Student: The target is 6-carboxy-5,6,7,8-tetrahydropterin synthase from Bacteria candidate phyla.

Target sequence: MAEIGTIQRFRASHGKDNHEHDFKVVVVLGGPIDNDTGYVSGVDHHDLIDKLKQILGKLEDQNLNQILKDDGSKSSGMESIATYVLKRLLPDLPSLKLVKVWETDDRYAIIYPGDIGNV

Starting minibinder: MMKTYLVQFVVEDEDGERKEYREFEVPADDNDEVSLDDLEEAIDEAAEEFEEEGGDILQANWQRLSN

Tutor: Every structure and binding outcome discussed here is a computational prediction, not a measurement.

Student: Would ordering N61->E give me a better binder than the starting design?

Tutor: No, a far worse one is predicted. N61, on the binder's third strand, hydrogen-bonds to the target's T6 and rests against I49. With glutamate, the model finds no reliable binding arrangement. A longer, charged side chain may fit poorly beside that hydrophobic isoleucine.

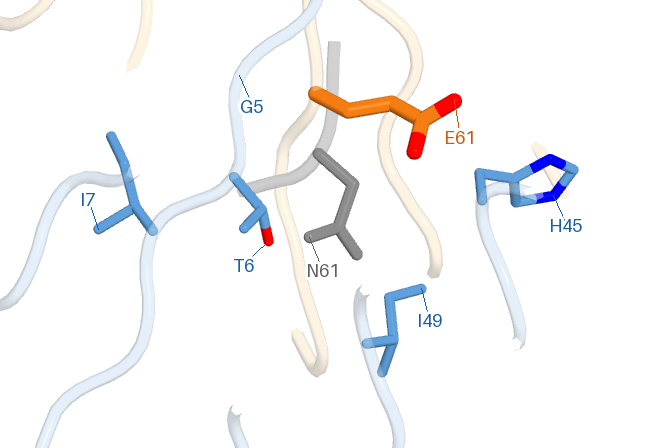
N61->E near target T6, H45 and I49, with the old side chain gray, the new one orange and target residues blue. These views use one predicted model apiece and draw its polar contacts as dashes; the text goes by what most predictions agree on, which may be fewer bonds.

Student: Does N61->Y/W62->N push affinity up or down?

Tutor: Sharply down, in the prediction. Besides replacing N61, this removes its neighbor W62, which pairs backbones with the target's G5 and lies over G5, T6, I7 and V28. The variant cannot be docked convincingly. Losing that aromatic cover could be costly, but the mutations' effects cannot be separated.

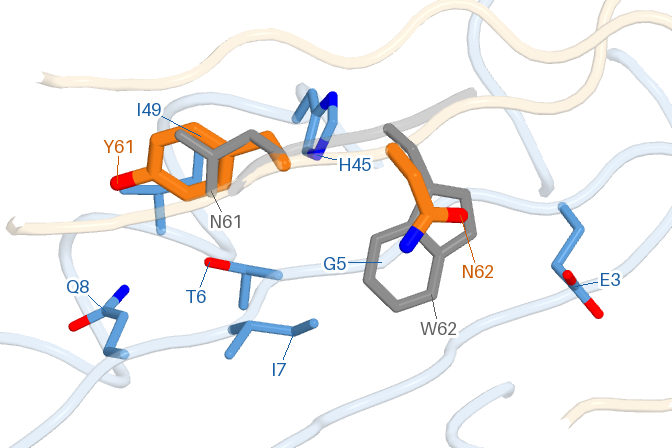
N61->Y/W62->N laid onto the earlier design's pose, near target G5, T6, I7 and I49.

Student: What would you expect L39->V/N61->Y to do to binding strength?

Tutor: Probably weaken it. L39, in the binder's helix, only grazes the target's E3, and valine makes no lasting contact. Y61 lies against the target's I4, H45 and I49 but gives up the hydrogen bond to T6. The binder's A60 backbone picks up T6 and W62 reaches V26, apparently without compensating. Either mutation could contribute.

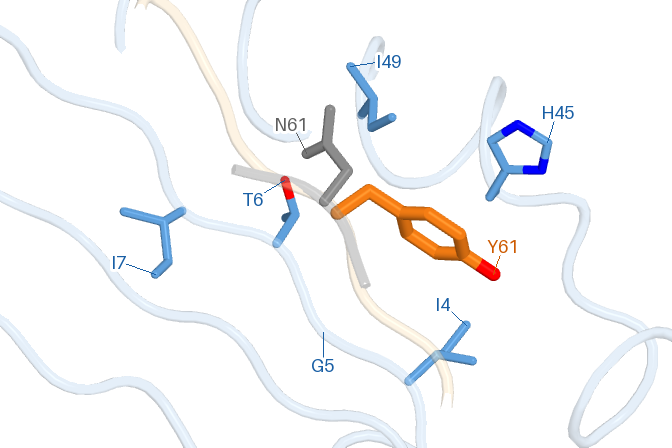
N61->Y beside target I4, T6, H45 and I49.

Student: Where does M1->N belong: stronger binder, weaker binder or no change?

Tutor: Stronger, as modelled, so it becomes the running best. Neither residue at the binder's N-terminus keeps any hold on the target, so the contacts don't explain the gain.

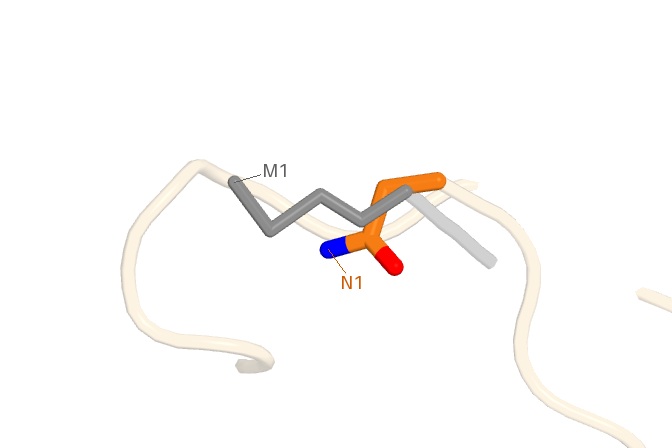
M1->N, with no target residue close enough to draw.

Student: Is Q59->E/W62->F something I'd regret ordering?

Tutor: No, predicted binding improves, and both mutations join M1->N in the running best. On the third strand, Q59 rests against the target's Q8, whereas E59 forms a salt bridge with K53. F62 keeps the backbone pairing with G5 and packs against I4, G5 and I7, though it covers less than tryptophan. Elsewhere, the binder's Y5 gains a hydrogen bond to E3, and L36 trades V28 for K100. The charge pair is a plausible cause, but neither mutation appears alone.

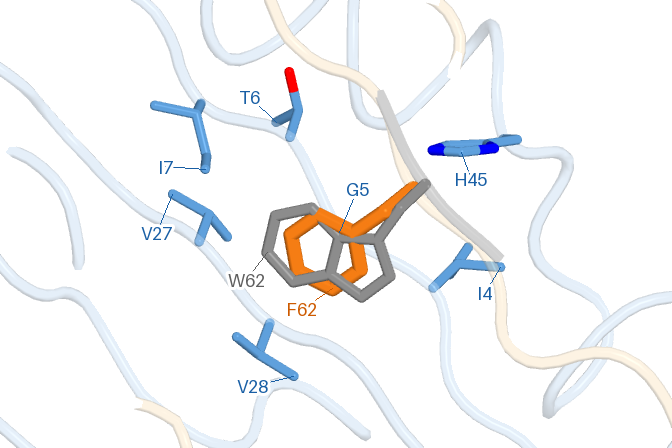
W62->F near target I4, G5, I7 and V28.

Student: Would E59->R/Q63->N give me a better binder than I have now?

Tutor: No, a worse one, by the prediction. R59 touches the target's Q8 and K53, but the salt bridge gives way to a positive charge beside a positive lysine. Further along the strand, N63 settles against the target's I4, which Q63 only brushes. I suspect the charge reversal, though it isn't isolated.

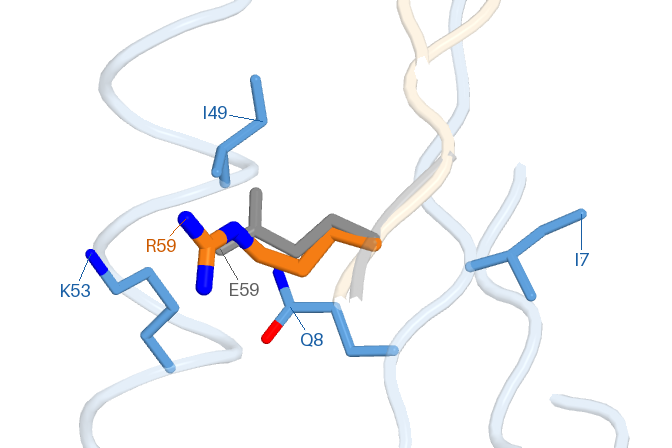
E59->R near target Q8, I49 and K53.

Student: Which way does S66->G move affinity?

Tutor: Neither way, the model suggests. This position in the binder's tail makes no steady target contact as serine or glycine. The running best keeps serine.

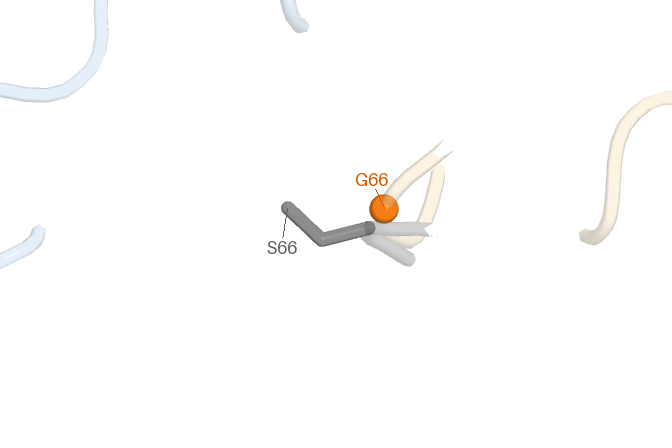
S66->G, with no target residue within drawing range.

Student: What should I expect from N61->M?

Tutor: Much weaker predicted binding. Like tyrosine, methionine lies against the target's I4, H45 and I49 and loses the hydrogen bond to T6. The binder's A60 gains a backbone bond to T6 and F62 reaches V26, but I57 loses its backbone bond to R9. Together with the glutamate and tyrosine variants, this suggests the site prefers a compact, neutral hydrogen-bonding group to extra bulk.

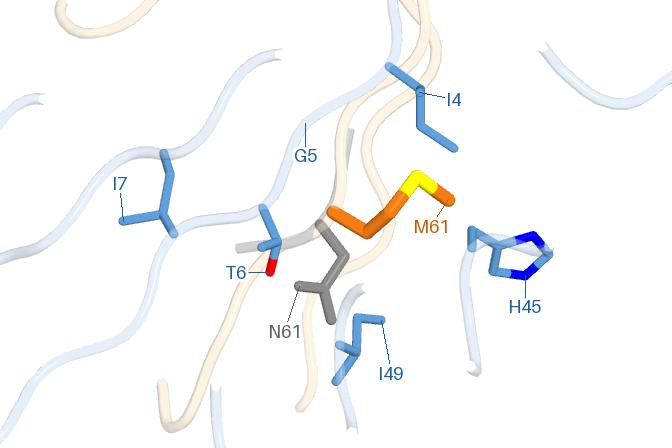
N61->M alongside target I4, T6, H45 and I49.

Student: How would you sort E12->L: stronger, weaker or unchanged?

Tutor: Unchanged, as computed. This position on the binder's first strand doesn't engage the target with either side chain, so trading charge for a hydrophobic group seems to matter little. It isn't carried forward.

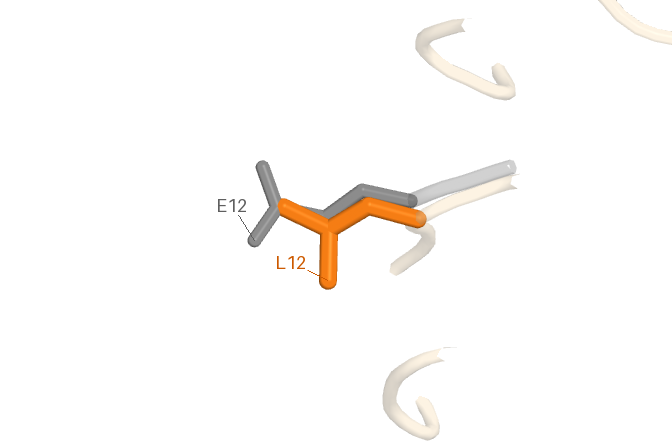
E12->L, with no target residue near enough to show.

Student: Would I regret ordering E40->D/A60->G?

Tutor: Probably, since predicted binding gets far worse. From the binder's helix, E40 forms salt bridges with the target's K24 and K100, packs against K100 and W102, and hydrogen-bonds to W102. A60, on the third strand, pairs backbones with the target's I7 and packs against it. The variant has no dependable pose. Aspartate may be too short to reach, while glycine removes a methyl group and may loosen the strand. Either could be responsible.

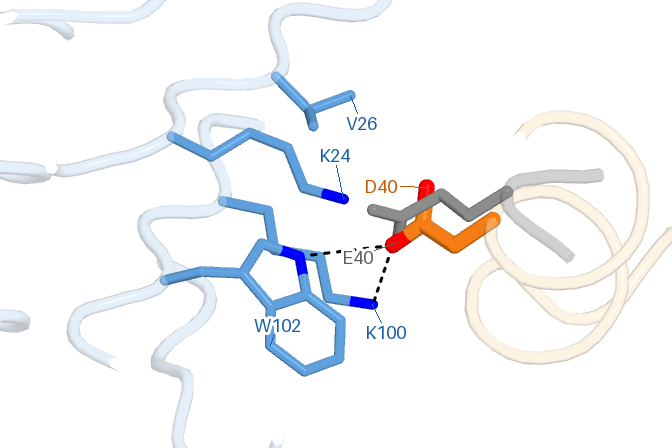
E40->D near target K24, V26, K100 and W102.

Student: Would ordering F24->L get me a better binder?

Tutor: No, an equivalent one is predicted. Neither residue at this position on the binder's second strand holds on to the target. A salt bridge appears between the binder's D44 and the target's K24, without evident benefit, and F24 stays.

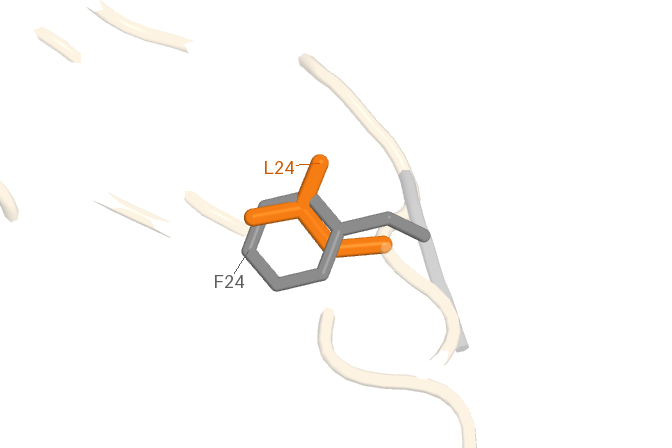
F24->L, with no target residue close enough to appear.

Student: Does L6->F send affinity up or down?

Tutor: Up, according to the model, and it joins the running best. Neither side chain at this first-strand position has a steady target contact, and the binder's L36 and F62 actually lose touch with V26 and I4, respectively. Phenylalanine might pack better within the binder, but the interface contacts offer no explanation.

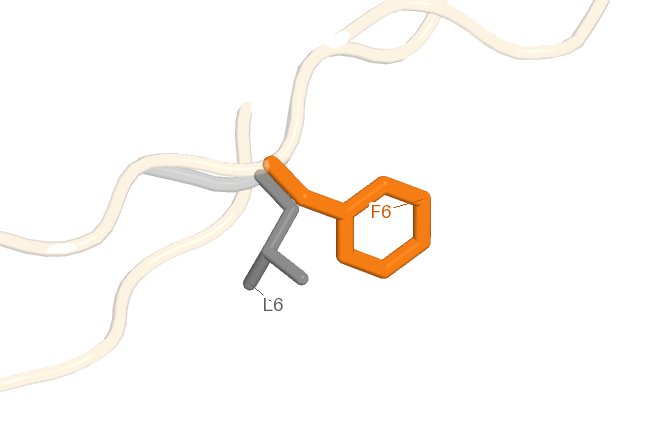
L6->F, with no target residue near enough to draw.

Student: What would E59->W do to binding strength, if anything?

Tutor: Probably weaken it greatly. Tryptophan lies against the target's Q8 and K53 but cannot form the salt bridge, and the binder's A60 stops packing on I7. Other contacts appear, from the binder's L36 to V26, D44 to K24 and R64 to the backbone of the target's M1, yet they don't rescue it. As with arginine, I infer that a large side chain is a poor substitute for a carboxylate facing K53.

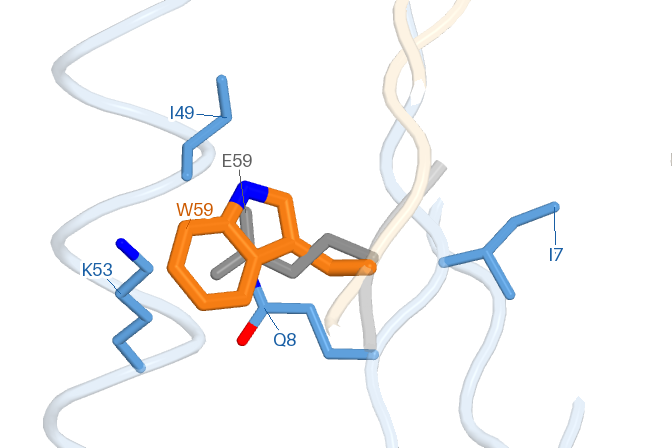
E59->W beside target I7, Q8 and K53.

Student: Which bin does R64->H go in: stronger, weaker or no change?

Tutor: Weaker, in the prediction. Both residues, near the end of the third strand, pair backbones with the target's E3, and the binder's E33 even stops sitting unfavorably close to that glutamate. The contacts don't account for the loss. Arginine's positive charge may help near E3, though no salt bridge is modelled.

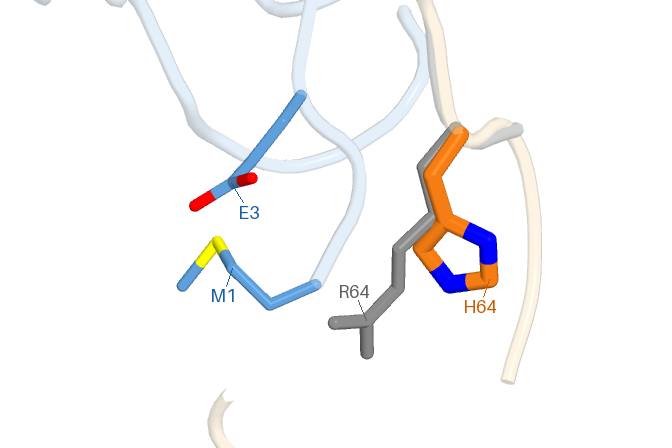
R64->H near target M1 and E3.

Student: Is Q63->S an order I'd regret?

Tutor: Not really, as predicted binding is about the same. In the running best, Q63 rests on the target's I4, whereas serine only skims E3, I4 and H45. That packing seems dispensable, though Q63 stays.

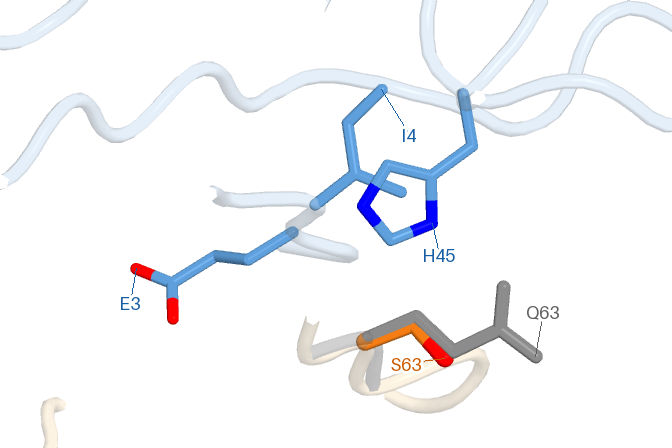
Q63->S near target E3, I4 and H45.

Student: Would E40->Y/L58->I give me a better binder?

Tutor: No, the prediction is far worse. Y40 merely grazes the target's V26, giving up glutamate's hold on K24, K100 and W102. On the third strand, leucine and isoleucine at 58 both only brush the target's I7, Q8 and R9. The binder's D56 gains a salt bridge with R9, E59 touches Q8, and R64 bonds to the target's M1 backbone, but these don't make up the difference. Losing E40 is the likelier cause, although it never changes alone.

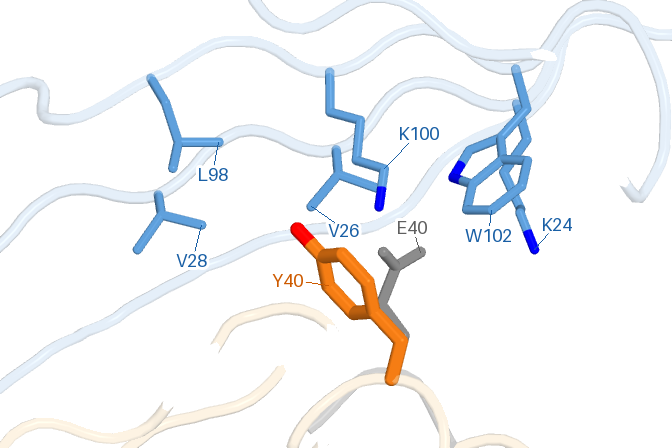
E40->Y near target K24, V26, K100 and W102.

Student: Which design comes out best overall?

Tutor: The one carrying M1->N/L6->F/Q59->E/W62->F. It is predicted to bind far better than the start, with a confidently modelled interface.

Final sequence: NMKTYFVQFVVEDEDGERKEYREFEVPADDNDEVSLDDLEEAIDEAAEEFEEEGGDILEANFQRLSN

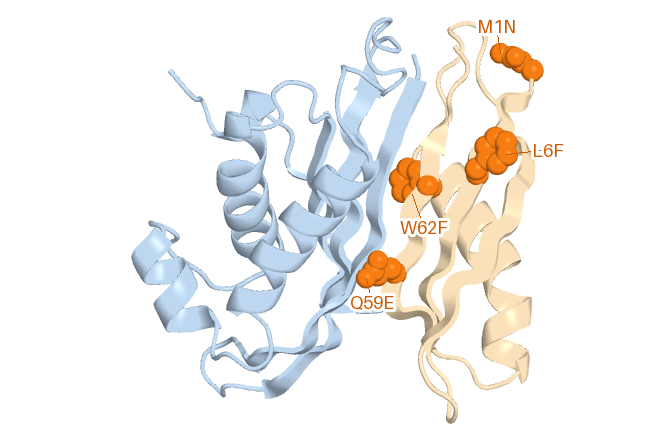
The final complex, with the target pale blue, the binder pale orange and side chains that differ from the start as orange spheres.

Student: So what does this target want from a binder?

Tutor: The predictions favor a strand running along the target's E3 to R9, held by backbone hydrogen bonds from binder positions 57, 60, 62 and 64. On that strand, they favor glutamate at 59 facing K53, alanine at 60 against I7, asparagine at 61 bonding to T6, an aromatic ring at 62 over G5 and I7, and arginine over histidine at 64.

From the binder's helix, they favor a full-length glutamate at 40 reaching K24, K100 and W102. The best design also has D37 paired with K100, L36 against L98 and I43 against I7, though these are never varied. Away from the interface, N1 and F6 help for unclear reasons, while positions 12, 24, 63 and 66 tolerate the substitutions tried.

The predictions argue against longer or charged side chains at 61 and bulky or positive ones at 59. Less certainly, because those mutations come in pairs, they disfavor replacing E40, putting glycine at 60 or removing the ring at 62. Extra contacts elsewhere don't appear to repay the loss of a well-placed hydrogen bond or charge pair.